# A nanobody against a molybdopterin synthase sulfur carrier subunit

Our target is the molybdopterin synthase sulfur carrier subunit from Verrucomicrobiota: MKNAENKSYQIFKAAHSNIYSMKIKVRFWSYFSDLTGCKQTSIEVDQGITLGQLHEKVCDKFLELKAAKNSTLKVVNVDYQDSNFVLSDGDEVSLFPPVQGG

Our starting binder is a 118-residue nanobody: QGQLVESGGGLVQPGGSLRLSCADAGDIFNIYISAWYRQAPGKERELVARIGIDGLTYYADFVKGRFTISRDNAKSTLYLQMNSLKPEDTAMYYCARLATNKPLRTYWGQGTRVTVSA

Structure prediction before any mutation:
Amino acid sequence: MKNAENKSYQIFKAAHSNIYSMKIKVRFWSYFSDLTGCKQTSIEVDQGITLGQLHEKVCDKFLELKAAKNSTLKVVNVDYQDSNFVLSDGDEVSLFPPVQGG
Amino acid sequence: QGQLVESGGGLVQPGGSLRLSCADAGDIFNIYISAWYRQAPGKERELVARIGIDGLTYYADFVKGRFTISRDNAKSTLYLQMNSLKPEDTAMYYCARLATNKPLRTYWGQGTRVTVSA
Repeated sequence: MKNAENKSYQIFKAAHSNIYSMKIKVRFWSYFSDLTGCKQTSIEVDQGITLGQLHEKVCDKFLELKAAKNSTLKVVNVDYQDSNFVLSDGDEVSLFPPVQGG
Repeated sequence: QGQLVESGGGLVQPGGSLRLSCADAGDIFNIYISAWYRQAPGKERELVARIGIDGLTYYADFVKGRFTISRDNAKSTLYLQMNSLKPEDTAMYYCARLATNKPLRTYWGQGTRVTVSA
């Protein structure tokens, strides 16, 4: 009984992870791509993740970006979004360094 | 300030094709990302296709295999070739471009209407 339920739970958990996970493409623009060593990456995340949470995961993966975290411009597809924006499957997040004023 | 103008929409039968065009006056520079969006009545605007400055493309699941996004940098024009059109493709189609001229800004067109019906 207990062992059979544990097996069912693990199969159920694996199936739910596949159903409820998604991949987000992240692009690094300007000198950010030099810091990360790549122009883009894909991050597998749970559905319901926010842009801010994704940005945290990106900075954890690419530590060189942490110093600019609070000044990083975040775009989802073509639109600026705030940290509370909920991402959808197929979204592309672009990270830009701050632009200089005048 | 730049303005995007879409064209090429219209009425077409199911299975038909249309080519949408999006042009500017040549005053939008440093374009990073270009995209087509659509909005059906009563629905939220949704991404159809995206092309980056490096030529990498993305297509929403509902349009993969039927639509092709492309651009002509010499003419500053973005295209969406739409084949095998279905009634559910009926919507206003908008082009958008993300560009940096301080500050980073998104430019939108006014839209072109596509109607697919028998």

At the site, the target's strands present aromatic W29 and F96, nonpolar V75, and charged K25, R27 and E92. Its loops add N77 through Y80 and D89 through D91. Numbering runs sequentially along each chain, without an antibody scheme.

Every structure and binding outcome here is a computed prediction, with nothing measured at the bench. We compare each mutant with the template, meaning the best design so far.

## The CDRs across the strands and loops

We begin with R to A at position 50 and L to F at position 98, a mutant predicted to bind less strongly. In CDR2, R50 hydrogen-bonds to target N77 and forms a salt bridge with target E92; alanine can do neither. In CDR3, L98 rests against target V75 and F96. The mutant has no reliable modelled placement, and either change could be responsible.

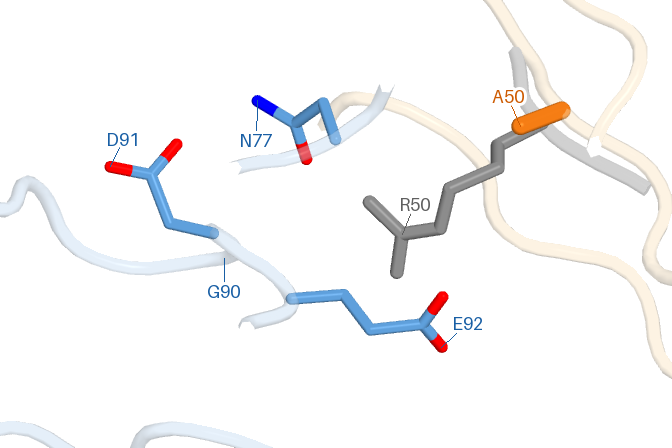
R to A at position 50, overlaid on the template's pose near target N77 and E92, with the old side chain gray, the new orange and target residues blue. Here and below, any dashes link polar atoms that lie close in one sampled model; the description keeps to bonds found in a majority of the models.

With K to R at position 102 and T to M at position 106, both in CDR3, predicted binding trails the template's. K102 only grazes target Q100, whereas T106 touches target V78 and hydrogen-bonds to its backbone. Losing that hydroxyl is the likelier cause, though the changes are not separated.

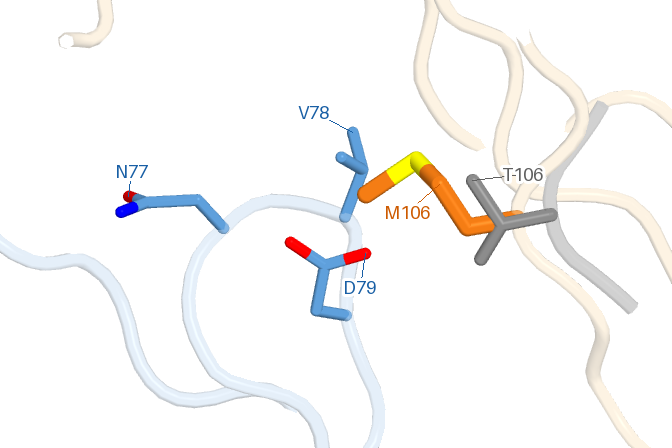
T to M at position 106, overlaid on the template's pose near target N77, V78 and D79.

After R to K at position 50 and L to Y at position 98, the modelled interface is plausibly far less stable. Lysine keeps the charge but may not span target N77 and E92 as arginine does, while tyrosine may crowd target V75 and F96.

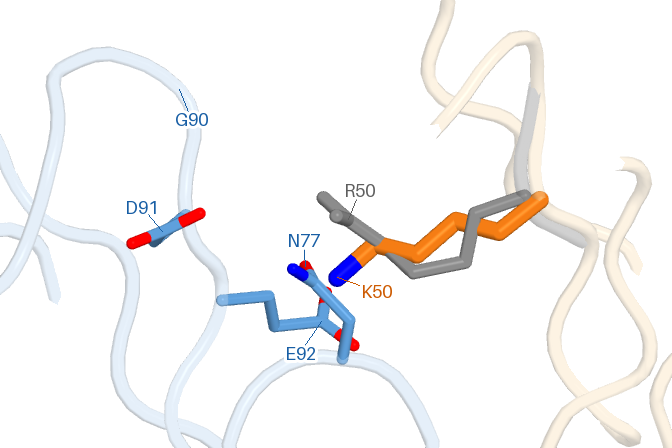
R to K at position 50, overlaid on the template's pose near target N77 and E92.

With Y to Q at position 58 and L to Q at position 98, one would expect much weaker binding. Y58, in CDR2, lies against target G90. The pair removes that ring and puts a polar amide where leucine meets a nonpolar patch, and both could be costly.

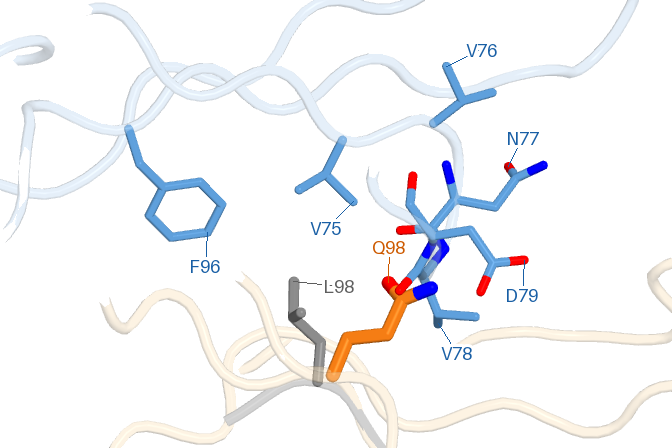
L to Q at position 98, overlaid on the template's pose near target V75, V78 and F96.

For Y to W at position 32 and T to D at position 100, the predicted outcome is a loss. Y32, in CDR1, leans on target W29 and F96, while CDR3's T100 has no lasting contact. That points tentatively to the larger ring.

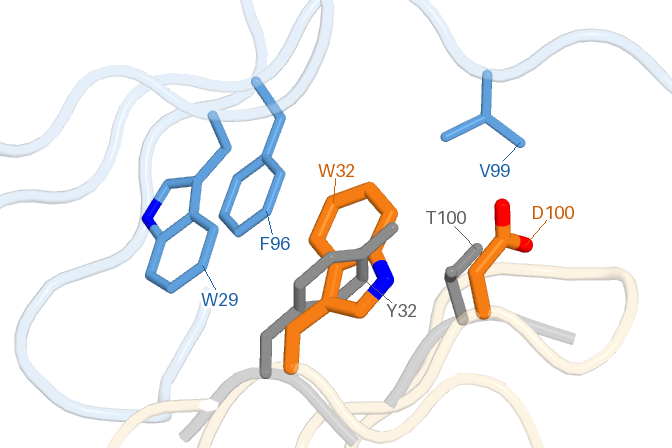
Y to W at position 32 and T to D at position 100, with target W29, F96 and V99.

After R to S at position 50 and K to Q at position 102, the binder is predicted to hold on far more loosely. Serine seems too short to replace arginine's links to target N77 and E92. Every mutant lacking R50 falls behind, although each carries a second change.

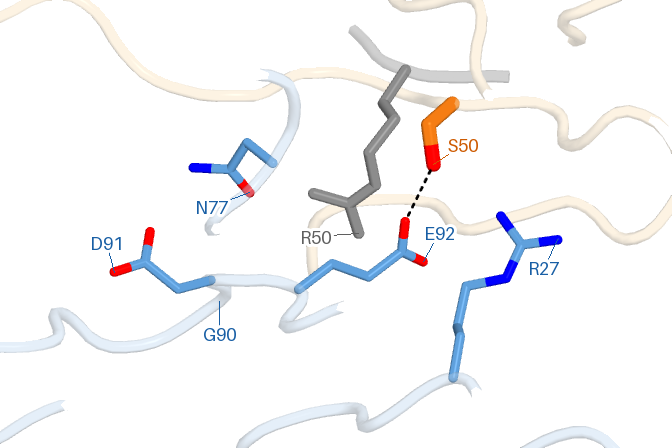
R to S at position 50, with target R27, N77 and E92.

The mutant with Y to L at position 58 alone is predicted to bind less strongly. A flat ring can lie closely against the backbone at target G90, and branched leucine may fit there less well.

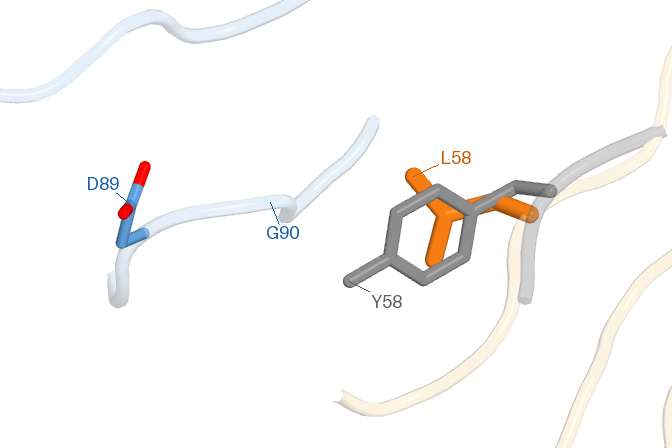
Y to L at position 58, with target D89 and G90.

With D to W at position 54 and L to W at position 98, computed binding falls far behind the template's. CDR2 gives up the charge that pairs D54 with target R27, and position 98 receives the bulkiest side chain of all. Either could disrupt the fit.

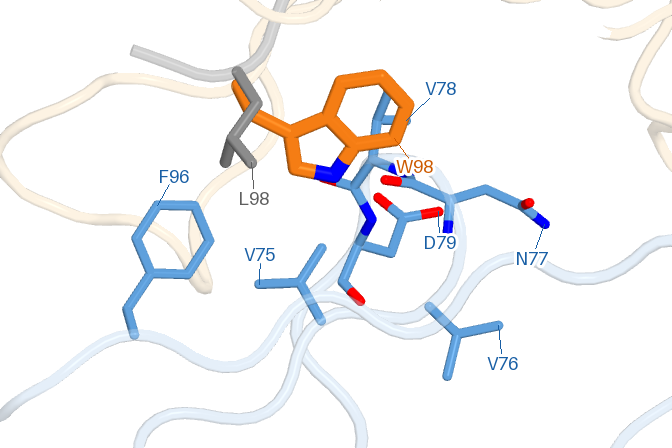
L to W at position 98, overlaid on the template's pose near target V75, V78 and F96.

After Y to W at position 32 by itself, the modelled interface is plausibly less stable. So this change is unfavorable even without the aspartate at binder position 100. Perhaps the space beside target W29 and F96 cannot take a double ring.

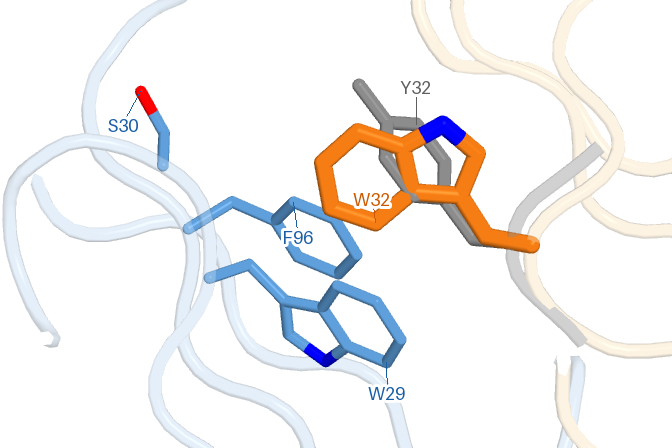
Y to W at position 32, with target W29, S30 and F96.

## CDR2 and the strand bearing target R27

With L to F at position 56, one would expect binding about as tight as the template's. This CDR2 leucine only brushes target R27 and Q40. Phenylalanine settles against that arginine, but the added contact apparently buys little, and the starting design remains our template.

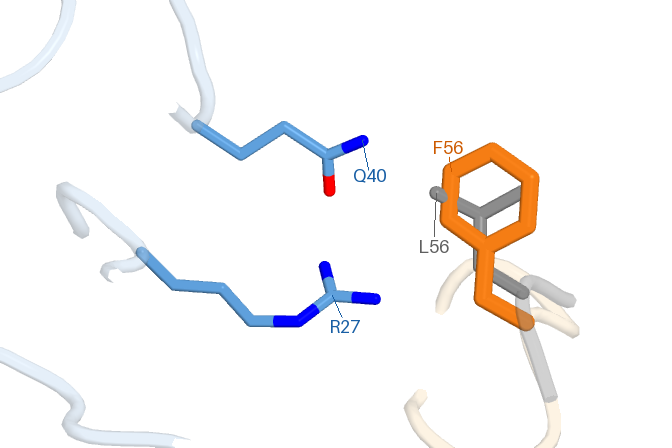
L to F at position 56, with target R27 and Q40.

For G to I at position 52 and I to N at position 53, the predicted outcome is a gain. Glycine makes no steady contact, whereas I52 reaches target R27 and W29; position 53 touches that tryptophan before and after. Filling a gap at 52 is a reasonable explanation, though neither change is tested alone. Both enter the template.

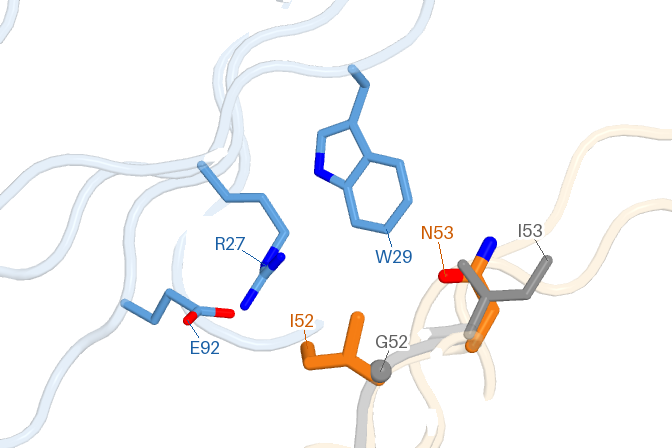
G to I at position 52 and I to N at position 53, with target R27, W29 and E92.

After D to W at position 54, the binder is predicted to grip far more loosely than this new template. Here the change stands alone, which suggests that the salt bridge to target R27 matters, that tryptophan is too large, or both.

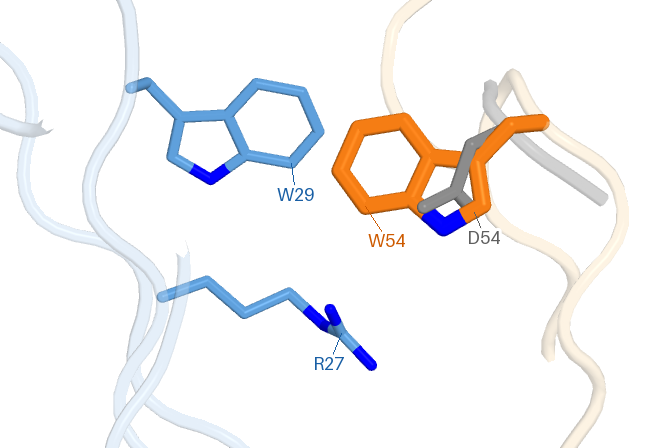
D to W at position 54, with target R27 and W29.

## The end of CDR1, and CDR3 at target V78

The mutant with S to G at position 34 is predicted to bind less strongly. Neither residue keeps a contact with the target, so contacts do not explain this. Glycine might make CDR1 more flexible.

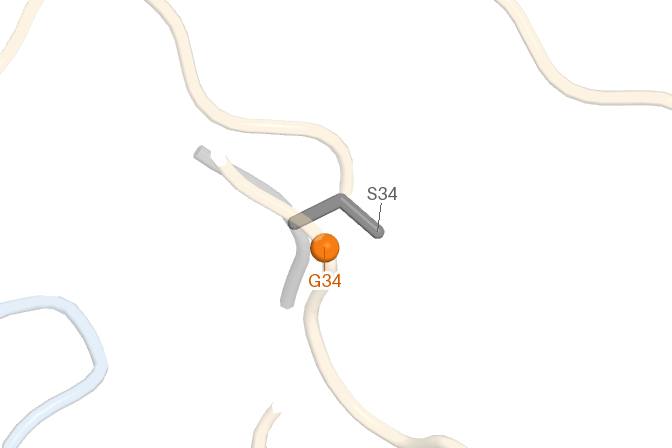
S to G at position 34, with no target residue near enough to draw.

With L to F at position 98 and T to H at position 106, modelled binding trails the template's by a wide margin. In this template, L98 touches target V75, V78 and F96, and T106 meets the same V78. Two rings may overcrowd that valine, but the new contacts are too uncertain to read.

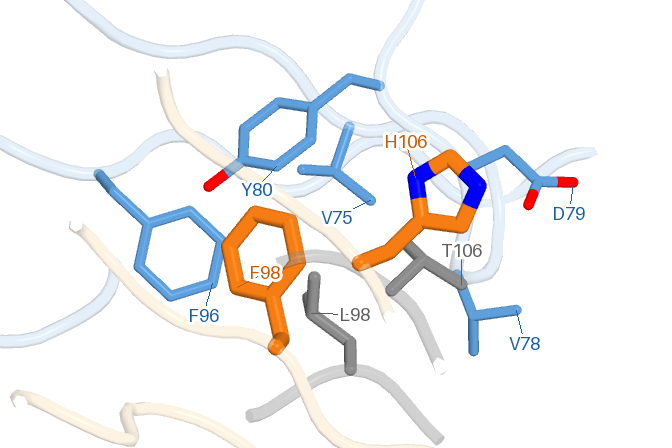
L to F at position 98 and T to H at position 106, with target V75, V78 and F96.

After T to R at position 106 alone, the computed interface is plausibly much less stable. Threonine offers target V78 both a short-reach hydrogen bond and a compact surface. Long, charged arginine presumably cannot reproduce that geometry.

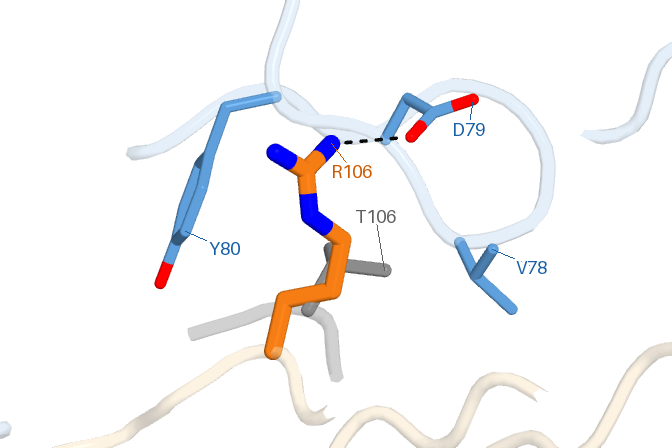
T to R at position 106, with target V78, D79 and Y80.

## The target's charged and aromatic patches

With L to D at position 56, one would expect tighter binding. Where leucine hardly reaches the target, aspartate forms salt bridges with target K25 and R27. These seem to outweigh the nearby like charge of target E92 and the loss of binder R50's packing against it. Since phenylalanine makes little difference here, charge appears more useful than bulk. D56 joins the template.

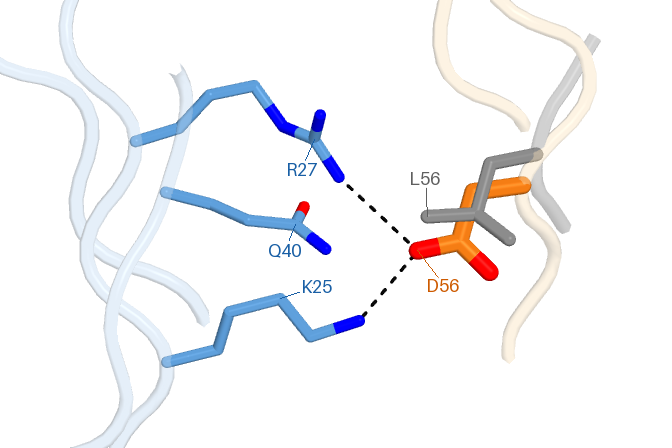
L to D at position 56, with target K25, R27 and Q40.

For I to L at position 33 and T to V at position 106, the predicted outcome is a large loss. I33, in CDR1, nestles against target W29, N77 and V78, and leucine branches differently. Valine keeps threonine's shape but lacks the hydroxyl that bonds to the target backbone. Either subtle difference could matter.

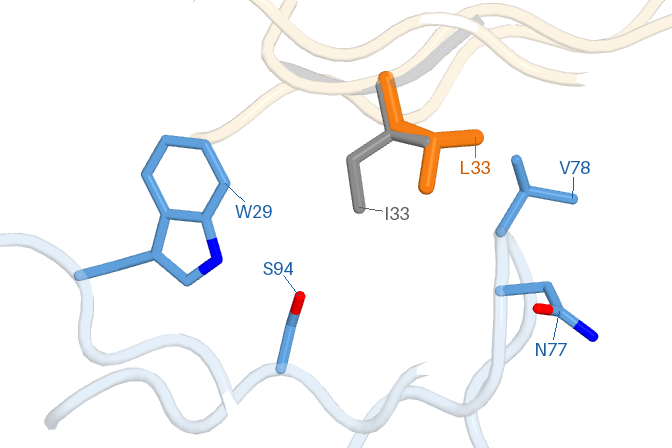
I to L at position 33, overlaid on the template's pose near target W29, N77 and V78.

After Y to L at position 32 and L to M at position 104, the binder is predicted to hold on more tightly. L32 still meets target W29 and F96. In CDR3, M104 keeps leucine's backbone hydrogen bond to target Y80 and its contacts with target Y80 and F96, while framework W108 loses touch with target V78. No new partner explains the gain, so a closer fit is only an inference. Both changes are kept.

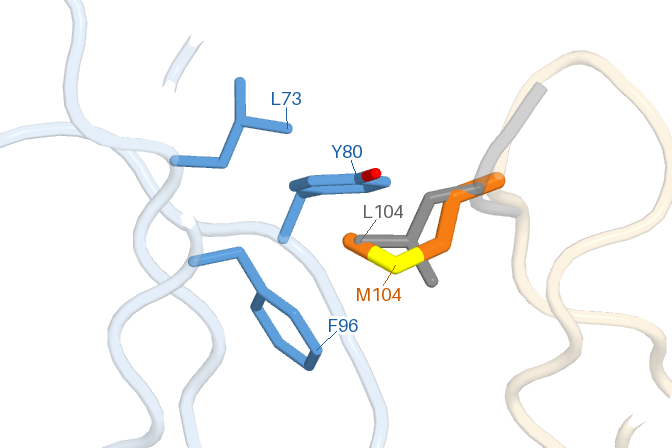
L to M at position 104, with target L73, Y80 and F96.

The mutant with N to L at position 53 and D to L at position 54 is predicted to bind far less strongly. N53 touches target W29, and leucine cannot replace D54's salt bridge to target R27. The latter echoes the tryptophan result, although position 53 may contribute.

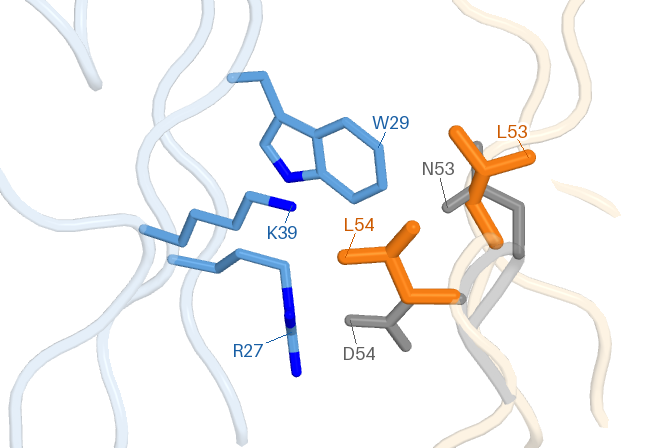
N to L at position 53 and D to L at position 54, overlaid on the template's pose near target R27, W29 and K39.

## The whole interface

The best design overall carries L32, I52, N53, D56 and M104: QGQLVESGGGLVQPGGSLRLSCADAGDIFNILISAWYRQAPGKERELVARIINDGDTYYADFVKGRFTISRDNAKSTLYLQMNSLKPEDTAMYYCARLATNKPMRTYWGQGTRVTVSA

Its predicted binding is far better than the starting design's, and its interface is modelled with confidence.

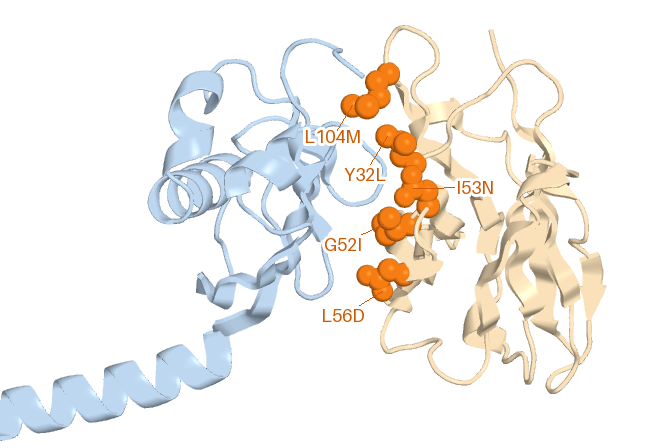
The final complex, with the target pale blue, the binder pale orange and side chains that differ from the start as orange spheres.

So what does this target want? The predictions favor medium-sized nonpolar side chains at binder positions 32, 33, 52, 98 and 104, covering target W29, V75, V78, Y80 and F96. Beside that surface they favor complementary charge: binder D54 and D56 facing the target's K25 and R27 patch, and binder R50 reaching target N77 and E92. They also favor threonine at 106 for the backbone of target V78, and tyrosine at 58 over target G90.

They discourage tryptophan at binder positions 32 and 54, glycine at 34, leucine at 58 and arginine at 106. Replacing binder I33, R50 or L98 also looks risky, although that evidence comes entirely from paired changes.